# Substitutions in a nanobody against a VapC family toxin

The target is a type II toxin-antitoxin system VapC family toxin from Cyanophyceae.

Target sequence: MSHKKAYIDSGVLITAFQGIQSASIKAYQILNDENRQFASSRFVQLEVLPKATFNKQQEEIEFYETFFLAVNYWATDLEKIIQNAHEIAGTYGLAAMDALHVAAALQIRPLA

Starting nanobody, numbered sequentially along the chain: EVQLVESGGGLVQAGGSLRLSCVASGIDLSINFIAWYRQPPGNERDWVATILRGVTNYADSVKGRFTVSRDNAKNTLYLQMNSLEPEDTATYYCWDFLGKIWGQGTLVTVSS

Predicted complex (target, then binder):
């Protein structure tokens, strides 16, 4: 059975941690799918960790930190991600962080 | 329907060891975010360790002394506690981040 690389963005992590709505069920399904290998980027870290730190949400920090330790694939070519995100945002009308996540995900799993 | 049951607590002298167990039903511990917390007498719960897919993150106060392991066939999480100190006296709990479920706790008392 082939493993799927899944880029896990901040929305999935935040929704899974909150656990208070039906949307949390989808986030759980993504994180519980044993056939997925996790991918992430430092943009996800920047989006979730500083806010949790400022708000002194220690449980939330520990949740995110443990997830990041479990990441199998990191999108690390930040210069190329930023360059591609600029083009993606201009083409599809995405906000900056959304475009960065799309560009990071494509770096992990290019379209065929 | 998710249930976590801790056991293995007791009285131990400083420098001693204990192994705690957390038996789960209704969830698969091999893929879930599971944590150990502890509540010292008269204090708030403190984070001890979190495991996700075999990757473990530890609180600084327990690094090198405590080890988390898992037996997937028994759906059981273990906390091996070595070099115990009186400050480790607490009720120890499992926590399922995704299901938001606590166990009932098991008391560990470390005497000097």
């Amino acid at each position: 059975m082939s493993h799927k690389k899944a880029y896990i963005d901040s929305g999935v992590l935040i929704t899974a941690f909150q656990g208070i709505q039906s949307a949390s069920i989808k986030a759980y399904q993504i994180l519980n799918d044993e056939n997925r290998q996790f991918a992430s980027s430092r943009f996800v870290q920047l989006e979730v960790l500083p806010k949790a730190t400022f708000n002194k949400q220690q449980e939330e920090i520990e949740f995110y930190e443990t997830f990041f330790l479990a990441v199998n694939y990191w999108a690390t070519d930040l210069e190329k991600i930023i360059q591609n995100a600029h083009e993606i945002a201009g083409t599809y009308g995405l906000a900056a962080m959304d475009a960065l996540h799309v560009a990071a995900a494509l770096q992990i799993r290019p379209l065929a | 329907e998710v249930q976590l049951v801790e056991s293995g607590g007791g009285l131990v002298q400083a420098g001693g060891s204990l192994r705690l167990s957390c038996v789960a039903s209704g969830i698969d511990l091999s893929i879930n975010f599971i944590a150990w917390y502890r509540q010292p007498p008269g204090n708030e719960r403190d984070w001890v360790a979190t495991i996700l897919r075999g990757v473990t993150n530890y609180a600084d106060s327990v690094k090198g002394r405590f080890t988390v392991s898992r037996d997937n066939a028994k759906n059981t999480l273990y906390l091996q506690m070595n070099s115990l100190e009186p400050e480790d006296t607490a009720t120890y709990y499992c926590w399922d981040f995704l299901g938001k479920i606590w166990g009932q706790g098991t008391l560990v008392t470390v005497s000097s």

All structures and effects on binding described here come from computational prediction, not from experiment.

## Val55 to Trp

Replacing the binder's Val55 with Trp is predicted to destabilize the complex. In CDR2, valine rests against target Leu69 and Ala70, whereas the variant cannot be placed reliably on the target. The indole may be too bulky for this helical surface, and the starting nanobody remains the parent sequence.

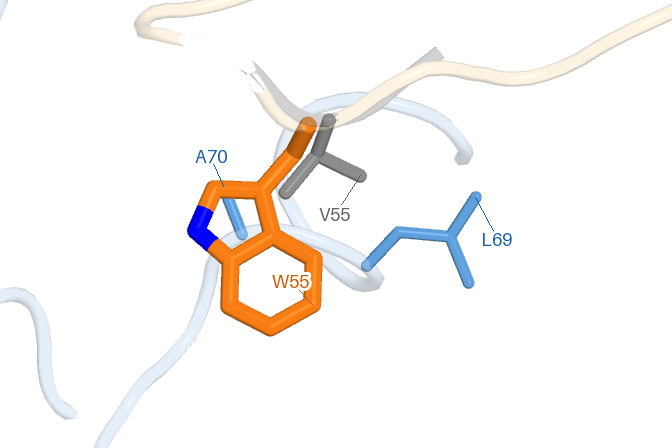
Val55 to Trp near target Leu69 and Ala70, with the old side chain gray, the new one orange and target residues blue. Only one of the repeated predictions is pictured each time, with dashes for its possible hydrogen bonds; some don't hold up in repeat predictions, and the text doesn't count them.

## Lys100 to Thr

With Thr in place of Lys100 in CDR3, the modelled interaction gets much weaker. Lysine donates a hydrogen bond to the backbone of target Phe17, and threonine is probably too short to do the same. The variant has no dependable binding orientation, so Lys100 stays.

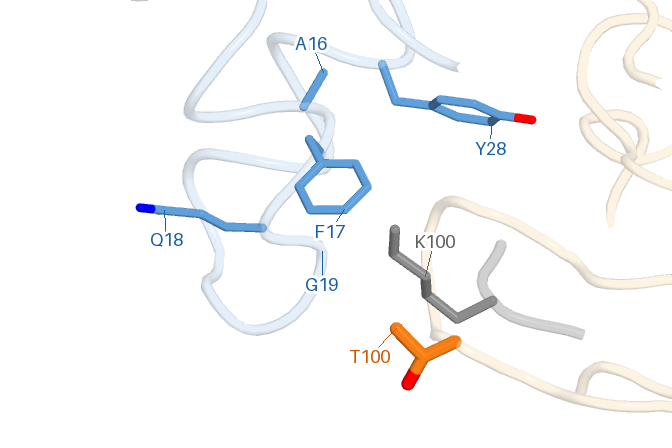
Lys100 to Thr beside target Ala16, Phe17 and Gln18.

## Leu98 to Glu

Changing Leu98 in CDR3 to Glu is predicted to stabilize the complex. Leucine contacts target Tyr28 and Phe63, and its backbone hydrogen-bonds to Tyr28. Glutamate retains only the packing against Tyr28 but adds a hydrogen bond to target Asn32, suggesting that this site accommodates a polar tip. This design becomes the parent sequence.

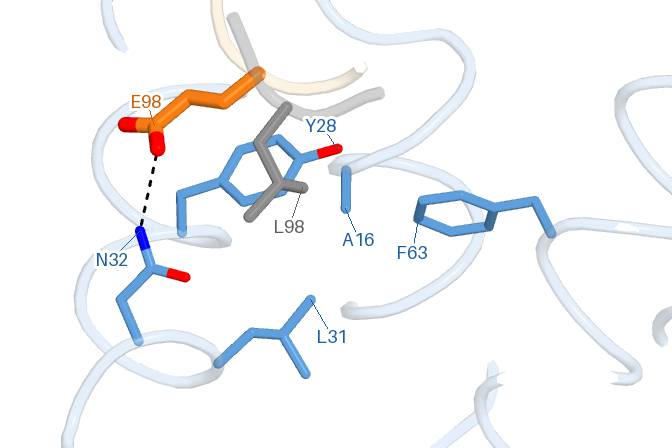
Leu98 to Glu with target Tyr28, Asn32 and Phe63.

## Val55 to Ala

Substituting Ala for Val55 leaves the predicted stability essentially unchanged. Alanine touches target Leu69 and Ala70 just as valine does, so a methyl group appears sufficient here. The parent sequence keeps valine.

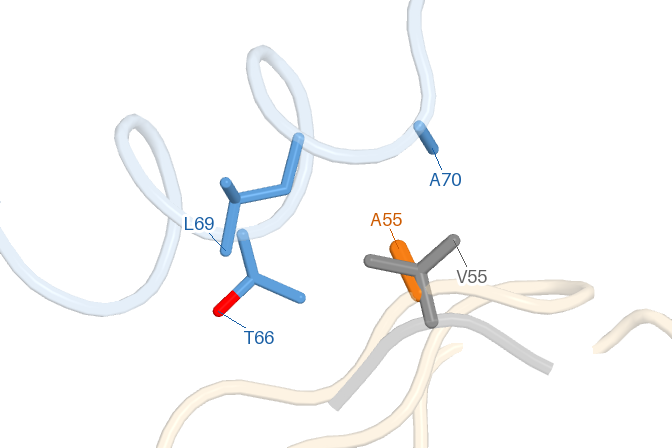
Val55 to Ala facing target Leu69 and Ala70.

## Phe33 to Leu

The substitution of Phe33 by Leu in CDR1 is predicted to destabilize the complex strongly. The ring spans target Phe63, Thr66 and Phe67, while leucine reaches only Phe63. Nearby, binder Ile31 shifts from target Asn32 to Glu34. This hydrophobic patch seems to need the breadth of an aromatic ring, and Phe33 is retained.

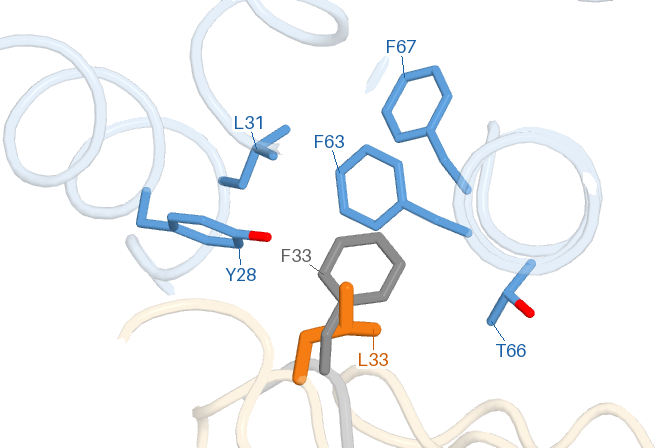
Phe33 to Leu against target Phe63, Thr66 and Phe67.

## Leu52 to Phe

When Leu52 in CDR2 becomes Phe, the modelled interaction gets stronger. Leucine contacts target Phe38, Phe67 and Ala70; phenylalanine keeps these and extends to Leu31, probably filling the hydrophobic site more completely. A hydrogen bond also forms between binder Asn32 and target Asn32. Phe52 joins Glu98 in the parent sequence.

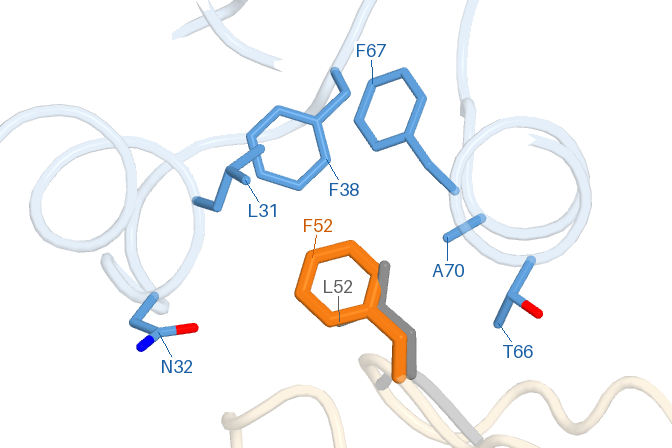
Leu52 to Phe among target Leu31, Phe38, Phe67 and Ala70.

## Lys100 to Arg

Exchanging Lys100 for Arg has little effect on the modelled interaction. Arginine, another long cationic donor, preserves the hydrogen bond to the backbone of target Phe17 and also reaches that of Ala16. Other shifts may offset this: binder Asp28 approaches the similarly charged target Glu34, and binder Asn57 loses contact with target Thr66 and Leu69. The substitution is not adopted.

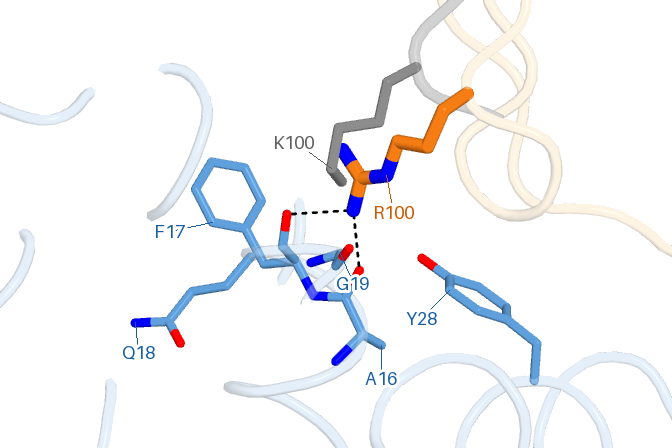
Lys100 to Arg near target Ala16 and Phe17.

## Asn57 to Arg

Arg in place of Asn57 in CDR2 is predicted to be about neutral. Asparagine lies against target Thr66 and Leu69. Arginine keeps Thr66, trades Leu69 for Glu65 and forms a salt bridge with target Glu62. The charges are complementary, but the cost of desolvating them may cancel the benefit. The parent sequence is unchanged.

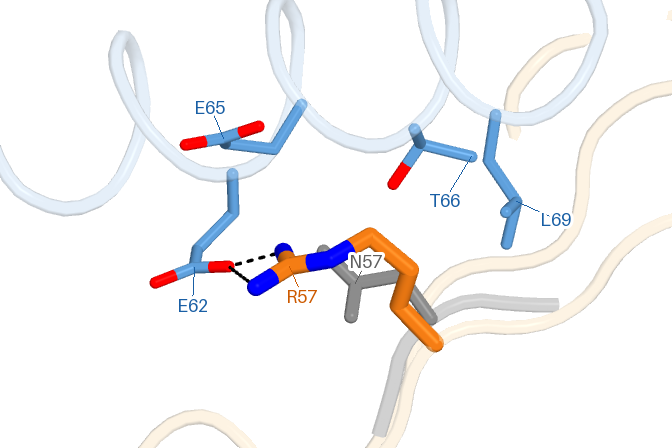
Asn57 to Arg alongside target Glu62, Glu65, Thr66 and Leu69.

## Val55 to Ala, Phe97 to His and Lys100 to Arg

Combining Val55 to Ala, Phe97 to His and Lys100 to Arg leaves the modelled interaction about as strong as before. Ala55 and Arg100 make the same target contacts as they do singly. In CDR3, Phe97 touches target Phe17 and Phe63, while the smaller histidine keeps only Phe63. None of these substitutions is carried forward from this design.

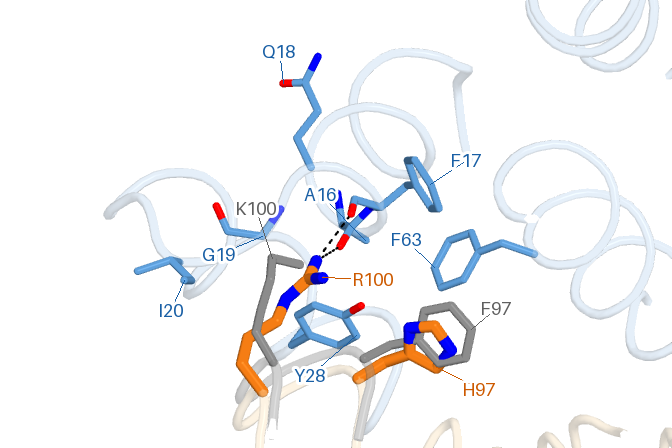
Lys100 to Arg and Phe97 to His with target Ala16, Phe17 and Phe63.

## Phe97 to His

On its own, Phe97 to His makes no appreciable difference to predicted stability. The imidazole again stays against target Phe63 and gives up Phe17, and the hydrogen bond between binder Asn32 and target Asn32 disappears. A smaller, more polar ring thus seems tolerated, though the parent sequence keeps Phe97.

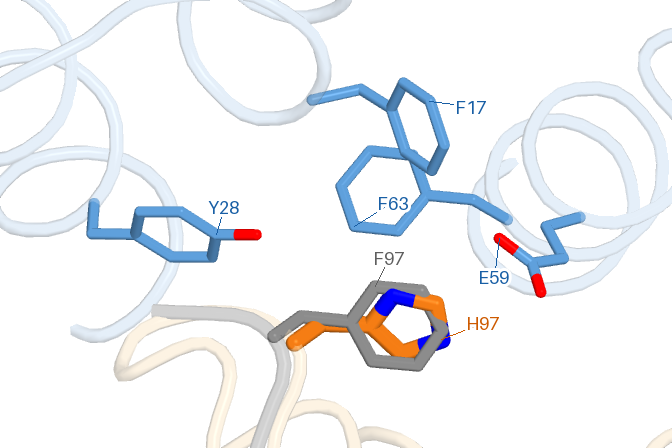
Phe97 to His near target Phe17 and Phe63.

## Asn32 to Gly, Asn57 to Arg and Phe97 to His

Together, Asn32 to Gly, Asn57 to Arg and Phe97 to His are predicted to stabilize the complex. Gly32 in CDR1 gives up the hydrogen bond to target Asn32 and makes no lasting contact. Arg57 adds target Glu65 to its neighbours Thr66 and Leu69, without a salt bridge. His97 leaves target Phe17, stays against Phe63 and hydrogen-bonds to Glu62, as do binder Tyr37 and Thr50.

This network around Glu62 may explain the gain. Arg57 and His97 are each neutral alone and Gly32 is never tried alone, so no single substitution can be credited. All three enter the parent sequence.

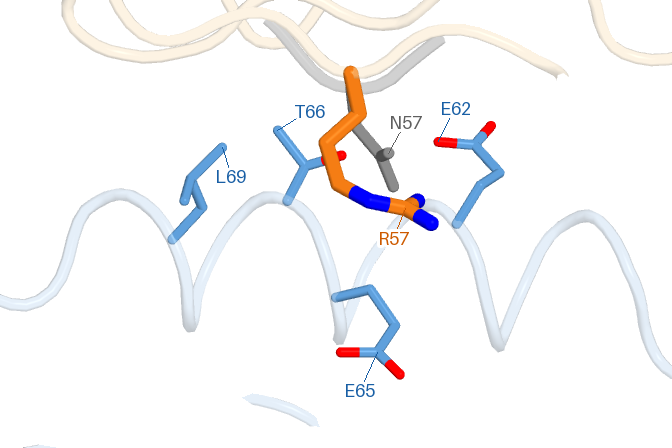
Asn57 to Arg with target Glu62, Glu65, Thr66 and Leu69.

## Ile51 to Gln, Arg53 to Trp and Val55 to Met

Introducing Ile51 to Gln, Arg53 to Trp and Val55 to Met in CDR2 makes the modelled interaction far weaker. In the parent sequence, Ile51 only grazes target Thr66, Val55 meets Leu69 and Ala70, and Arg53 lies against Phe38 while hydrogen-bonding to the backbone of Leu31, Asp33 and Arg36. The variant's placement is uncertain. Loss of the arginine's bonds is a plausible but unisolated cause, and the design is dropped.

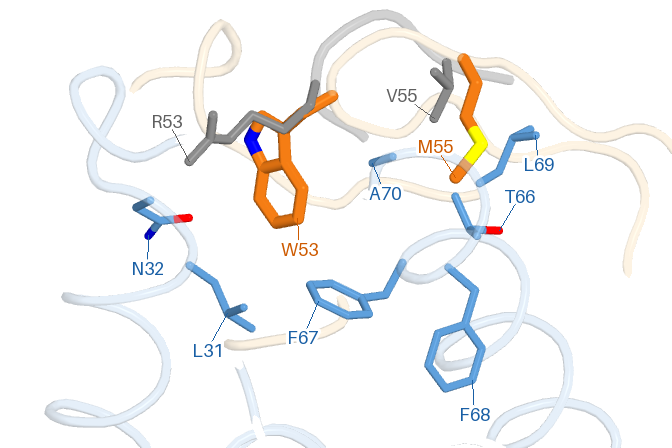
Arg53 to Trp and Val55 to Met, overlaid on the parent sequence's pose, near target Leu31, Leu69 and Ala70.

## Lys100 to Tyr

A large destabilization is predicted when Lys100 becomes Tyr. Lysine here hydrogen-bonds to the backbone of target Ala16, whereas tyrosine finds no persistent partner. Binder Tyr37 and Thr50 also release target Glu62, which pairs with Arg57 instead. Alongside the Thr and Arg results, this suggests that position 100 needs a long, flexible cation. Lysine is kept.

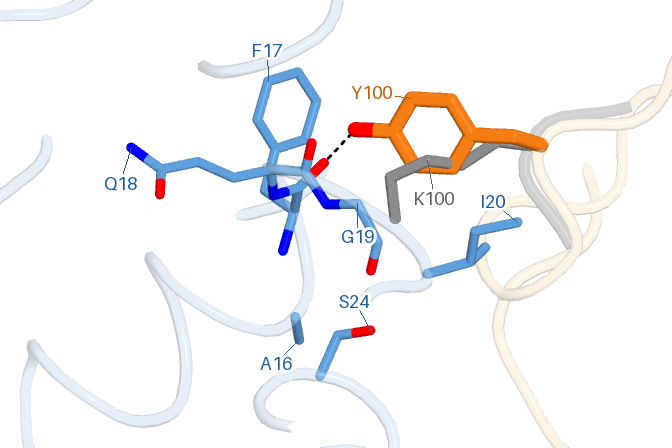
Lys100 to Tyr beside target Ala16 and Phe17.

## Phe33 to Leu, Phe52 to Val and Val55 to Gln

Phe33 to Leu, Phe52 to Val and Val55 to Gln are jointly predicted to destabilize the complex severely. The two rings ordinarily cover target Leu31, Phe38, Phe63, Thr66, Phe67 and Ala70, with Val55 adjoining at Leu69. The variant settles into no trustworthy arrangement and is discarded. Leu33 is already damaging alone, so the contributions of Val52 and Gln55 remain unresolved.

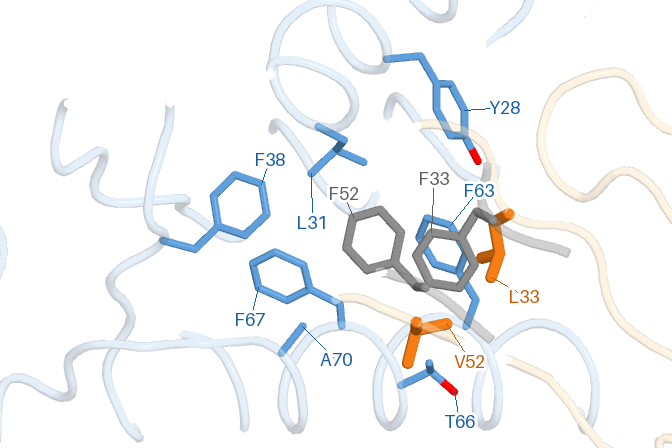
Phe33 to Leu and Phe52 to Val, overlaid on the parent sequence's pose, near target Phe38, Phe63 and Phe67.

## Glu98 to Thr

The modelled interaction gets weaker when Thr replaces Glu98. Both residues lie against target Tyr28 and hydrogen-bond to target Asn32, so the contacts do not explain the difference. Glutamate stays in the parent sequence.

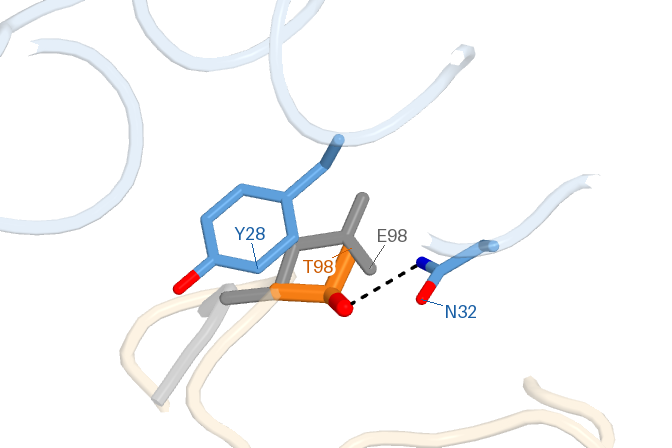
Glu98 to Thr with target Tyr28 and Asn32.

## Thr50 to Ser, Arg53 to His and His97 to Asn

With Thr50 to Ser, Arg53 to His and His97 to Asn, the modelled interaction gets much weaker. Ser50 keeps target Thr66 but loses Glu62. His53 touches target Glu34 and Phe38 and still bonds to the Leu31 backbone, but misses Asp33 and Arg36. Asn97 leaves target Glu62 for hydrogen bonds to Tyr28 and the Ala16 backbone. Binder Tyr37, Phe33 and Lys100 also lose their links to target Glu62, Phe67 and Ala16, respectively. The penalty may be shared among these changes, and the design is set aside.

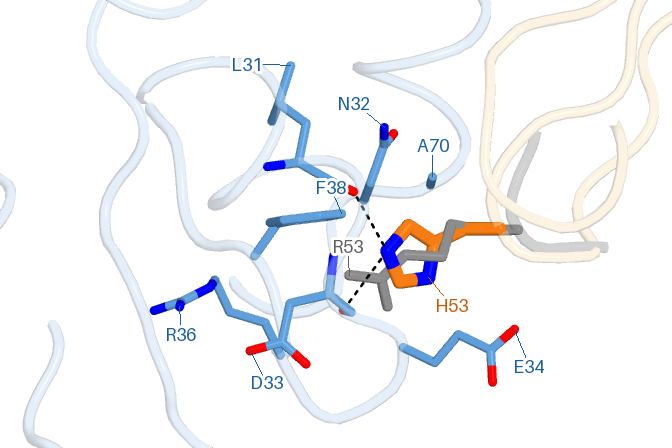
Arg53 to His near target Leu31, Asp33, Arg36 and Phe38.

## His97 to Asn

Alone, His97 to Asn is predicted to destabilize the complex. Asparagine keeps contact with target Phe63 but loses the hydrogen bond to Glu62, as do binder Tyr37 and Thr50. A new salt bridge from binder Arg57 to Glu62 does not appear to compensate. The histidine ring may help organize this network, and it is retained.

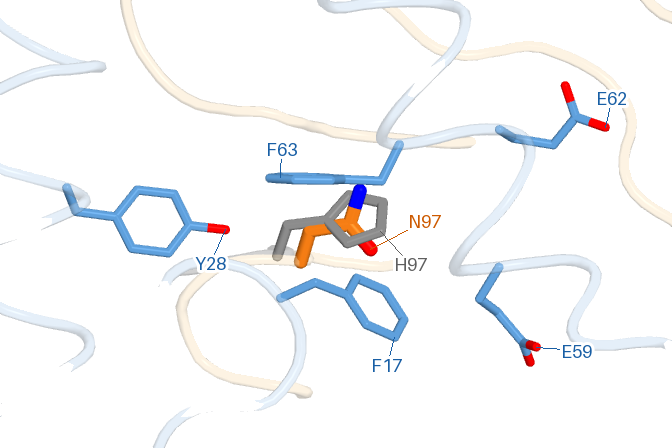
His97 to Asn near target Glu62 and Phe63.

## Final design and the target's preferences

The best design carries Asn32 to Gly, Leu52 to Phe, Asn57 to Arg, Phe97 to His and Leu98 to Glu. Its modelled interaction is much stronger than that of the starting nanobody, and its interface is predicted with confidence.

Final sequence: EVQLVESGGGLVQAGGSLRLSCVASGIDLSIGFIAWYRQPPGNERDWVATIFRGVTRYADSVKGRFTVSRDNAKNTLYLQMNSLEPEDTATYYCWDHEGKIWGQGTLVTVSS

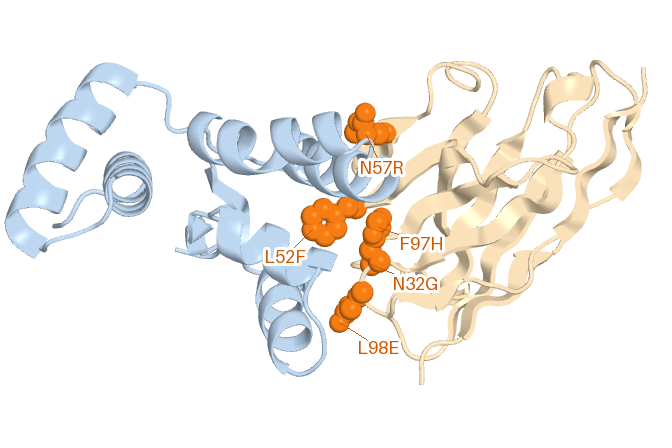
The final complex, with the target pale blue, the binder pale orange and side chains that differ from the start as orange spheres.

The predictions favor aromatic rings at binder positions 33 and 52, covering the hydrophobic surface around target Phe67. They favor Lys or Arg at position 100, bonded to the target backbone at Ala16 or Phe17. Arg53 likewise appears to anchor the backbone of target Leu31, Asp33 and Arg36, although it is only ever replaced in combination.

At target Glu62, the preferred arrangement has hydrogen bonds from binder Tyr37, Thr50 and His97, obtained with Gly32 and Arg57 present; a salt bridge from Arg57 brings no evident gain. Glu suits position 98, beside target Tyr28 and Asn32, better than Leu or Thr, and Val or Ala suffices at position 55. The predictions disfavor Leu at 33, Trp at 55, Asn at 97, and Thr or Tyr at 100.